Nanobody mutations against a Sphingomonas GFA family protein

Target, possibly one domain of the full protein: MSVQGSCHCGRVRFSVPEMPREVKSCGCSICRKLGNLTAYCHPDDFKLAPESEAALSRYSHGDRMIALCFCATCGCSTHWHALPERFADCFPEGEAPRLGFNARLLDGFDAGAVQVIVTGGREG

Starting nanobody: QVQLQESGGGLVQPGGSLTLSCAASGYTISTYAMGWFRQAPGKENEGVAAISSKRGITTYADSVKGRFTISRDNAKDTVYLRMNSLKPEDTAIYYCASFWFMGLSGFGYDYWGQGTQVTVSS

The predicted pose of the binder on its target:
Amino acid sequence: MSVQGSCHCGRVRFSVPEMPREVKSCGCSICRKLGNLTAYCHPDDFKLAPESEAALSRYSHGDRMIALCFCATCGCSTHWHALPERFADCFPEGEAPRLGFNARLLDGFDAGAVQVIVTGGREG
Amino acid sequence: QVQLQESGGGLVQPGGSLTLSCAASGYTISTYAMGWFRQAPGKENEGVAAISSKRGITTYADSVKGRFTISRDNAKDTVYLRMNSLKPEDTAIYYCASFWFMGLSGFGYDYWGQGTQVTVSS
């Protein structure tokens, strides 16, 4: 049974295969400001509703390998993925591809019911 | 407990060399891409070098290409950064990290270390 998620205004909708049992609270300079609780899945298992493509804005920083996706209307950070033109650089042959998503947006998500792993914390 | 611990930093003159080590404990690094990052005072965090978990494919920031070499020893759960021809601009705290993807972007990584200071002064 897939798990549904959405931004606050409902314009961005997605599904993932299951409720994550573990999420990351990353302390890097970008993630600290976003406040996401991150989980991962294979990119093929993240199902963005087709109408949601037009509702997203993307931010890419540094080496411009990854797009940070958010709702252009309400600002919710939703997921991040390798830029298509950088996919082979991010996941060279033999590496397992991954996509990160904000578990806070999942219907029924309860931060008290999952293992939160605090990572980072060093000021970069 | 999962840890990454950097070592090998220090004070060096311009043109000198250092080799940094990053030892992992509490997990094995063989299935992770690994990378080195640095932050100079007043600057944003910068990805320096990364190495894939398989086949040892490497990437480098333009600012260090030809001078720095990343390598890994999975049997020892250790990653290295050999830094040659050091410049004052290389002065920074250097961090190692485990990544869920190959790259230098610096966010979304699973684990990172405490850092080791490298100072290049003339």

The site combines strand residues (Lys24, Tyr40, Ile66, Leu68, Trp80) with surrounding loops and short helices. The nanobody's CDR3 covers the hydrophobic middle, CDR2 meets the target's Pro92 to Glu95 loop, and the framework touches its C-terminal tail. Nanobody numbering is sequential. All structures and binding effects here come from computation, not experiment. Each step mutates the incumbent, meaning the best design so far.

Step 1 combines W100Y and D110N in CDR3, and predicted binding is much stronger. Binder Trp100 lay against the target's Tyr40, Ile66, Trp80, Phe91 and Arg98. Tyrosine gives up Ile66 and Phe91 but hydrogen-bonds to Lys24 and, through its backbone, to Arg98. Binder Asp110 trades salt bridges with Lys24 and Arg98 for asparagine's neutral hydrogen bond to Lys24. This step cannot separate the two effects. Both mutations carry forward.

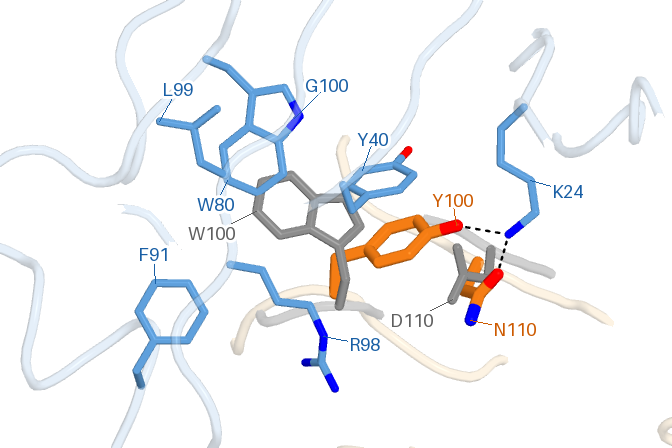
W100Y and D110N near Lys24, Tyr40 and Arg98, with old side chains gray, new ones orange and target residues blue. These views use one predicted model apiece and draw its polar contacts as dashes; the discussion ignores those that don't recur across predictions.

Step 2, A33S in CDR1, comes out far behind in the prediction. Either side chain only grazes the target's Glu95, but elsewhere binder Tyr100 loses Trp80 and binder Leu104 loses its backbone hydrogen bond to Asp63. The hydroxyl may disturb how CDR3 is supported.

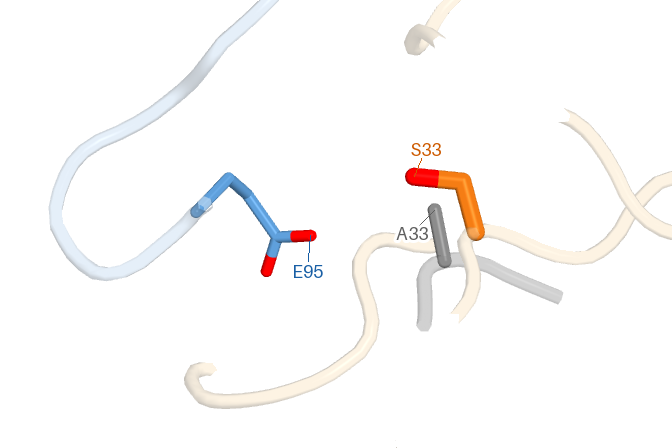
A33S beside target Glu95.

Step 3 tries F101P, and predicted binding is much weaker. The phenylalanine nestled among the target's Ile66, Trp80, Cys90 and Phe91, whereas the variant cannot be placed reliably. Proline removes the aromatic ring and restricts the backbone, and either could hurt.

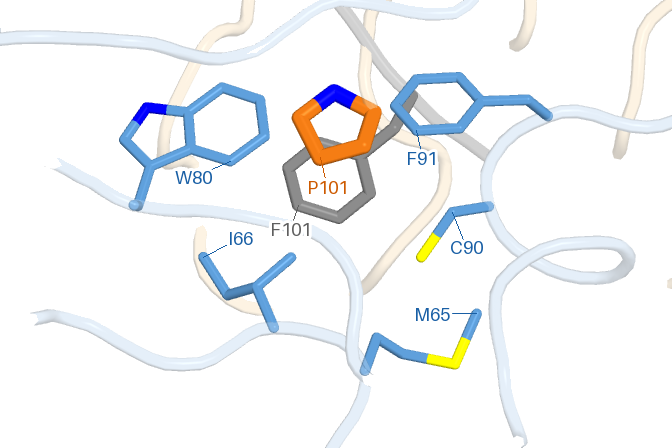
F101P with target Ile66, Trp80, Cys90 and Phe91.

Step 4 pairs Y100R with F107H and falls far behind in the prediction. Binder Phe107 occupied a hydrophobic patch of Ile30, Cys31, Ile66, Leu68 and Trp80, and the variant has no dependable binding mode. Histidine is rather polar for that patch, while arginine would bring positive charge near the target's Lys24 and Arg98. Either might be responsible.

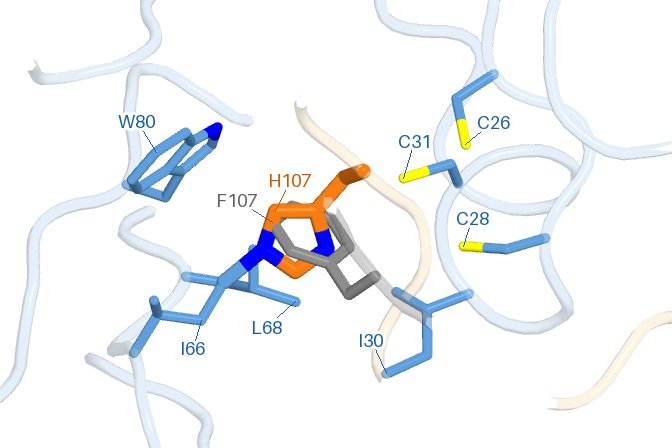
F107H with target Ile30, Ile66, Leu68 and Trp80.

With Y111F in step 5, predicted binding is stronger. This CDR3 ring keeps the target's Ile117 and exchanges contact with Lys24 for Thr119. Dropping the hydroxyl plausibly suits a spot where it made no hydrogen bond to the target. Phe111 joins the incumbent.

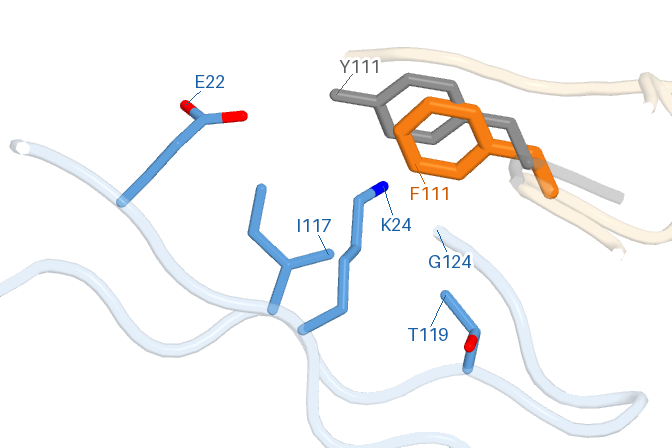
Y111F near target Lys24, Ile117 and Thr119.

Step 6, S53T in CDR2, comes out behind in the prediction. Threonine preserves serine's backbone and side-chain hydrogen bonds to the target's Glu95 and adds some packing there, so the contacts don't explain the loss.

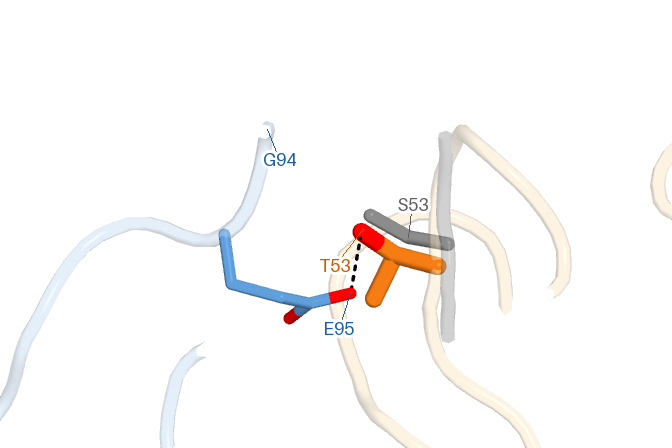
S53T next to target Gly94 and Glu95.

Step 7 makes R55N and Y100M, leaving predicted binding about the same. Binder Arg55's salt bridge with Glu93 becomes a hydrogen bond to that residue's backbone. Methionine retains tyrosine's contacts with the target's Tyr40, Trp80 and Arg98. Neither the salt bridge nor the ring seems essential, unless the effects cancel. The incumbent stays.

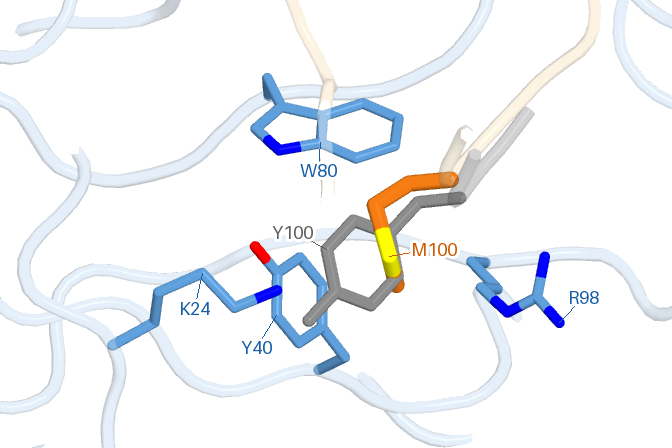
Y100M with target Lys24, Tyr40, Trp80 and Arg98.

S52H, in step 8, makes predicted binding much weaker. This CDR2 serine rested against the target's Glu95, and the histidine variant has no convincing docked position. The ring is probably too large for the space.

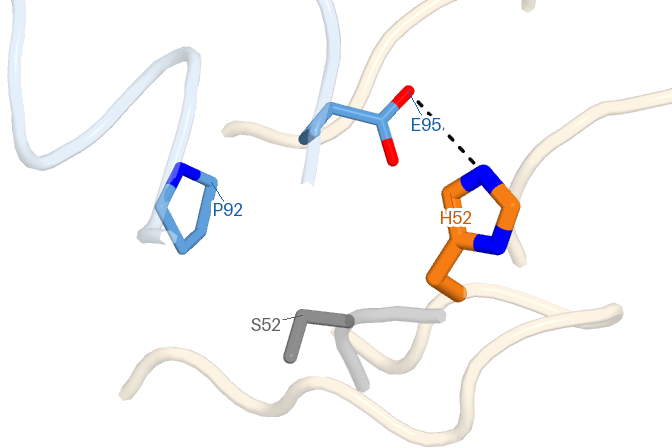
S52H beside target Pro92 and Glu95.

Step 9 introduces F101K and G103I, which land far behind in the prediction. Lysine puts a charge where phenylalanine met the target's hydrophobic residues. Isoleucine replaces a flexible CDR3 glycine that only brushed Asp63 and Met65. The complex is too uncertain to read, and either mutation could be the cause.

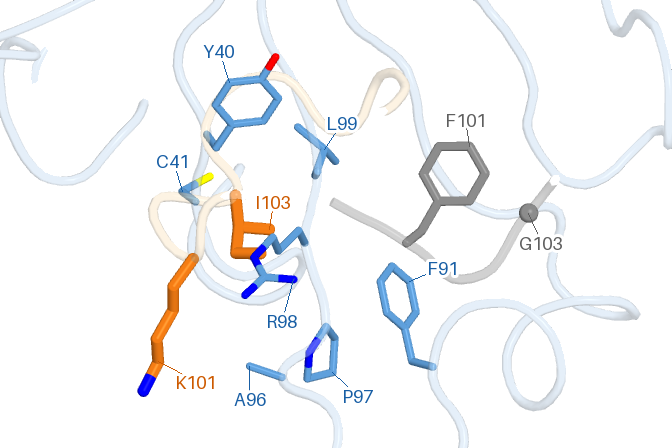
F101K and G103I laid onto the earlier design's pose, with target Tyr40, Phe91 and Arg98.

For S52I in step 10, predicted binding is much weaker. No reliable arrangement emerges once isoleucine replaces the serine next to the target's Glu95. Histidine and isoleucine differ chemically but are both bulky, which points to crowding.

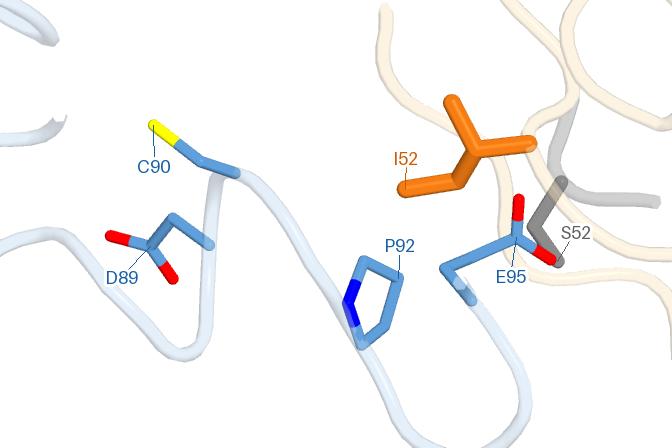
S52I laid onto the earlier design's pose, near target Cys90, Pro92 and Glu95.

Step 11, Y100S, comes out behind in the prediction. Serine still touches the target's Tyr40 and keeps the backbone hydrogen bond to Arg98, but loses the packing against Trp80 and Arg98. It seems too short to cover this surface.

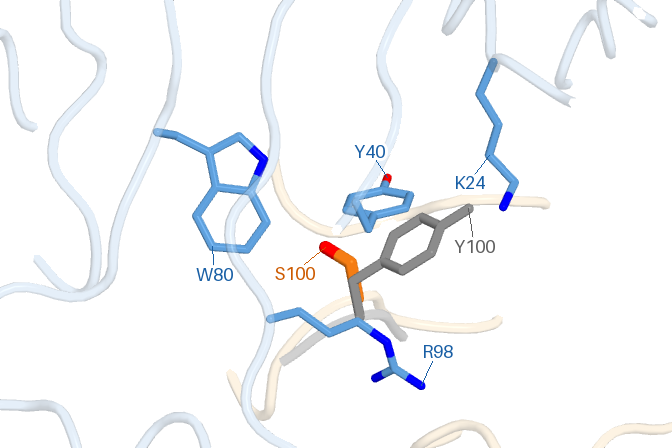
Y100S with target Tyr40, Trp80 and Arg98.

Step 12 tests S52G, and predicted binding is weaker. Glycine makes only marginal contact with the target's Glu95 and may also loosen CDR2. Together with the bulky replacements, this suggests a space that fits serine closely.

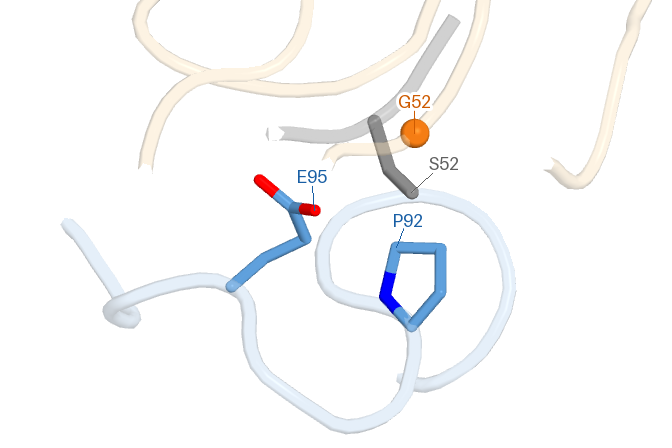
S52G near target Pro92 and Glu95.

K54A and S105K together, in step 13, come out far behind in the prediction. Binder Ala54 retains lysine's contact with Gly94 and backbone hydrogen bond to Glu95. Where binder Ser105 skimmed the target's His61 to Asp63, lysine lies against Gly62 and Asp63, with a backbone hydrogen bond to the latter. These contacts explain neither the drop nor which mutation causes it.

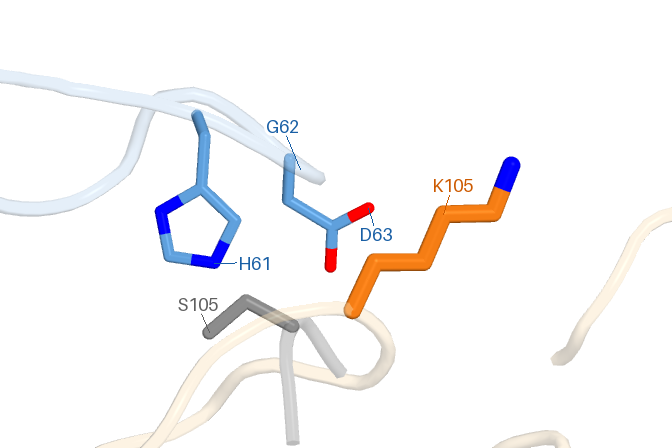
S105K beside target His61, Gly62 and Asp63.

Step 14 reverts Y100W, and predicted binding is essentially unchanged. Tryptophan covers the same target residues, Tyr40, Trp80 and Arg98, and adds a hydrogen bond to Tyr40. Since the rings are interchangeable here, D110N may have supplied much of step 1's gain, although it is never tested alone. The incumbent keeps Tyr100.

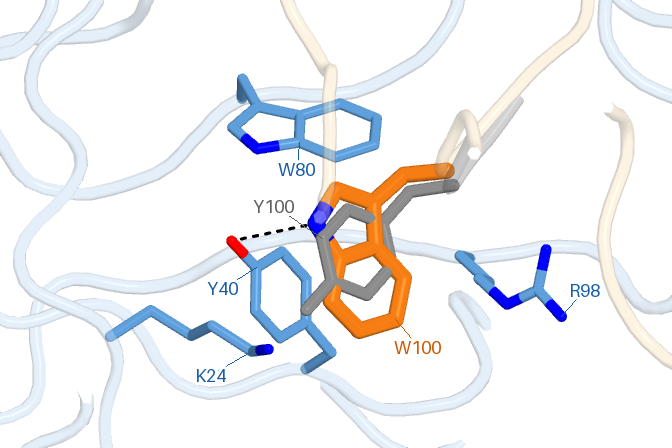
Y100W with target Tyr40, Trp80 and Arg98.

Step 15, G108D, comes out ahead in the prediction. This CDR3 glycine had no consistent target contact. Aspartate forms a salt bridge and a backbone hydrogen bond with Lys24, and hydrogen-bonds to Tyr40 and Trp80. A carboxylate suits this cluster of a positive charge and hydrogen-bond donors. The nanobody also shifts, bringing its Tyr109 against Lys24, Cys26 and Gly27, so the gain may not be entirely local. Asp108 carries forward.

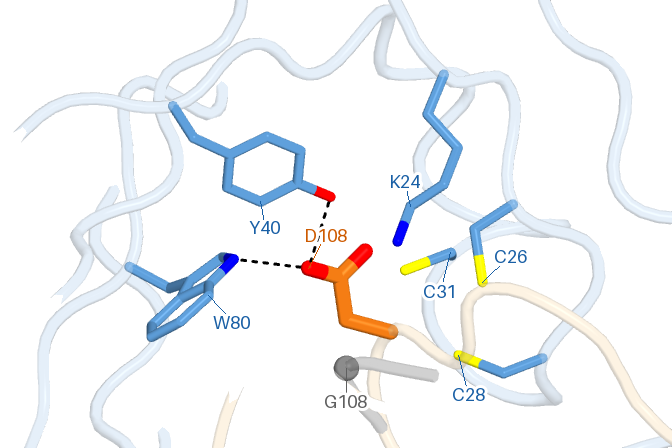
G108D among target Lys24, Tyr40 and Trp80.

In step 16, F107N leaves predicted binding much weaker. The phenylalanine contacted the target's Cys31, Ile66, Leu68 and Trp80, and with asparagine the placement becomes uncertain. A small polar amide probably cannot fill this hydrophobic patch, consistent with step 4.

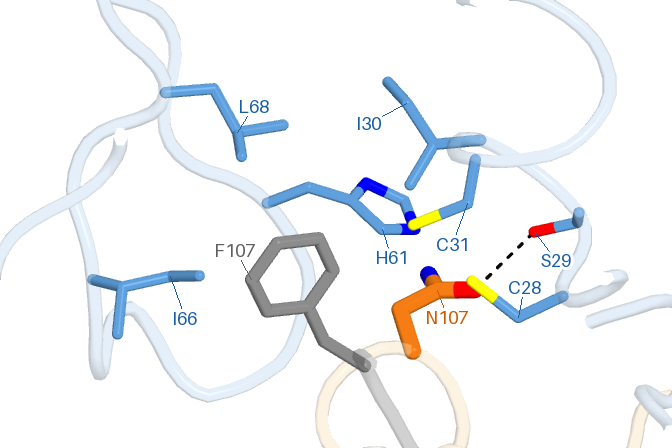
F107N with target Cys31, Ile66 and Leu68.

Step 17, F101L, falls far behind in the prediction. Leucine keeps the target's Trp80 and Phe91 and picks up Cys90, but loses Ile66. Binder Asp108 also loses its hydrogen bond to Trp80. Hydrophobicity alone appears insufficient, and the ring's reach and flat shape probably matter.

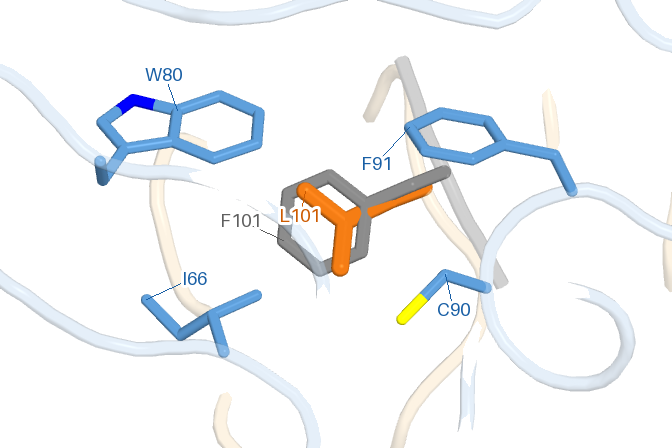
F101L with target Ile66, Trp80, Cys90 and Phe91.

The best design carries W100Y, G108D, D110N and Y111F. Its predicted binding is much stronger than the starting nanobody's, and its interface is modelled with confidence.

Final nanobody: QVQLQESGGGLVQPGGSLTLSCAASGYTISTYAMGWFRQAPGKENEGVAAISSKRGITTYADSVKGRFTISRDNAKDTVYLRMNSLKPEDTAIYYCASFYFMGLSGFDYNFWGQGTQVTVSS

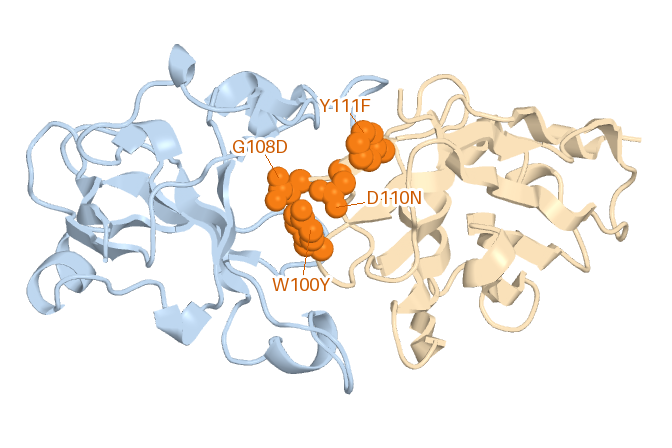
The final complex, with the target pale blue, the binder pale orange and side chains that differ from the start as orange spheres.

Against this target, the predictions favor phenylalanines at binder positions 101 and 107, covering the hydrophobic surface around Ile66, Leu68, Trp80 and Phe91. They favor a large uncharged side chain at 100, aspartate at 108 facing the target's Lys24, Tyr40 and Trp80, and phenylalanine at 111 by Ile117. Neutral asparagine at 110 also looks suitable, on less direct evidence. Near the target's Glu95, the binder's serines at 52 and 53 and alanine at 33 are preferred. The predictions argue against replacing either central phenylalanine with something smaller or polar, shrinking position 100 to serine, and either enlarging or removing the side chain at 52.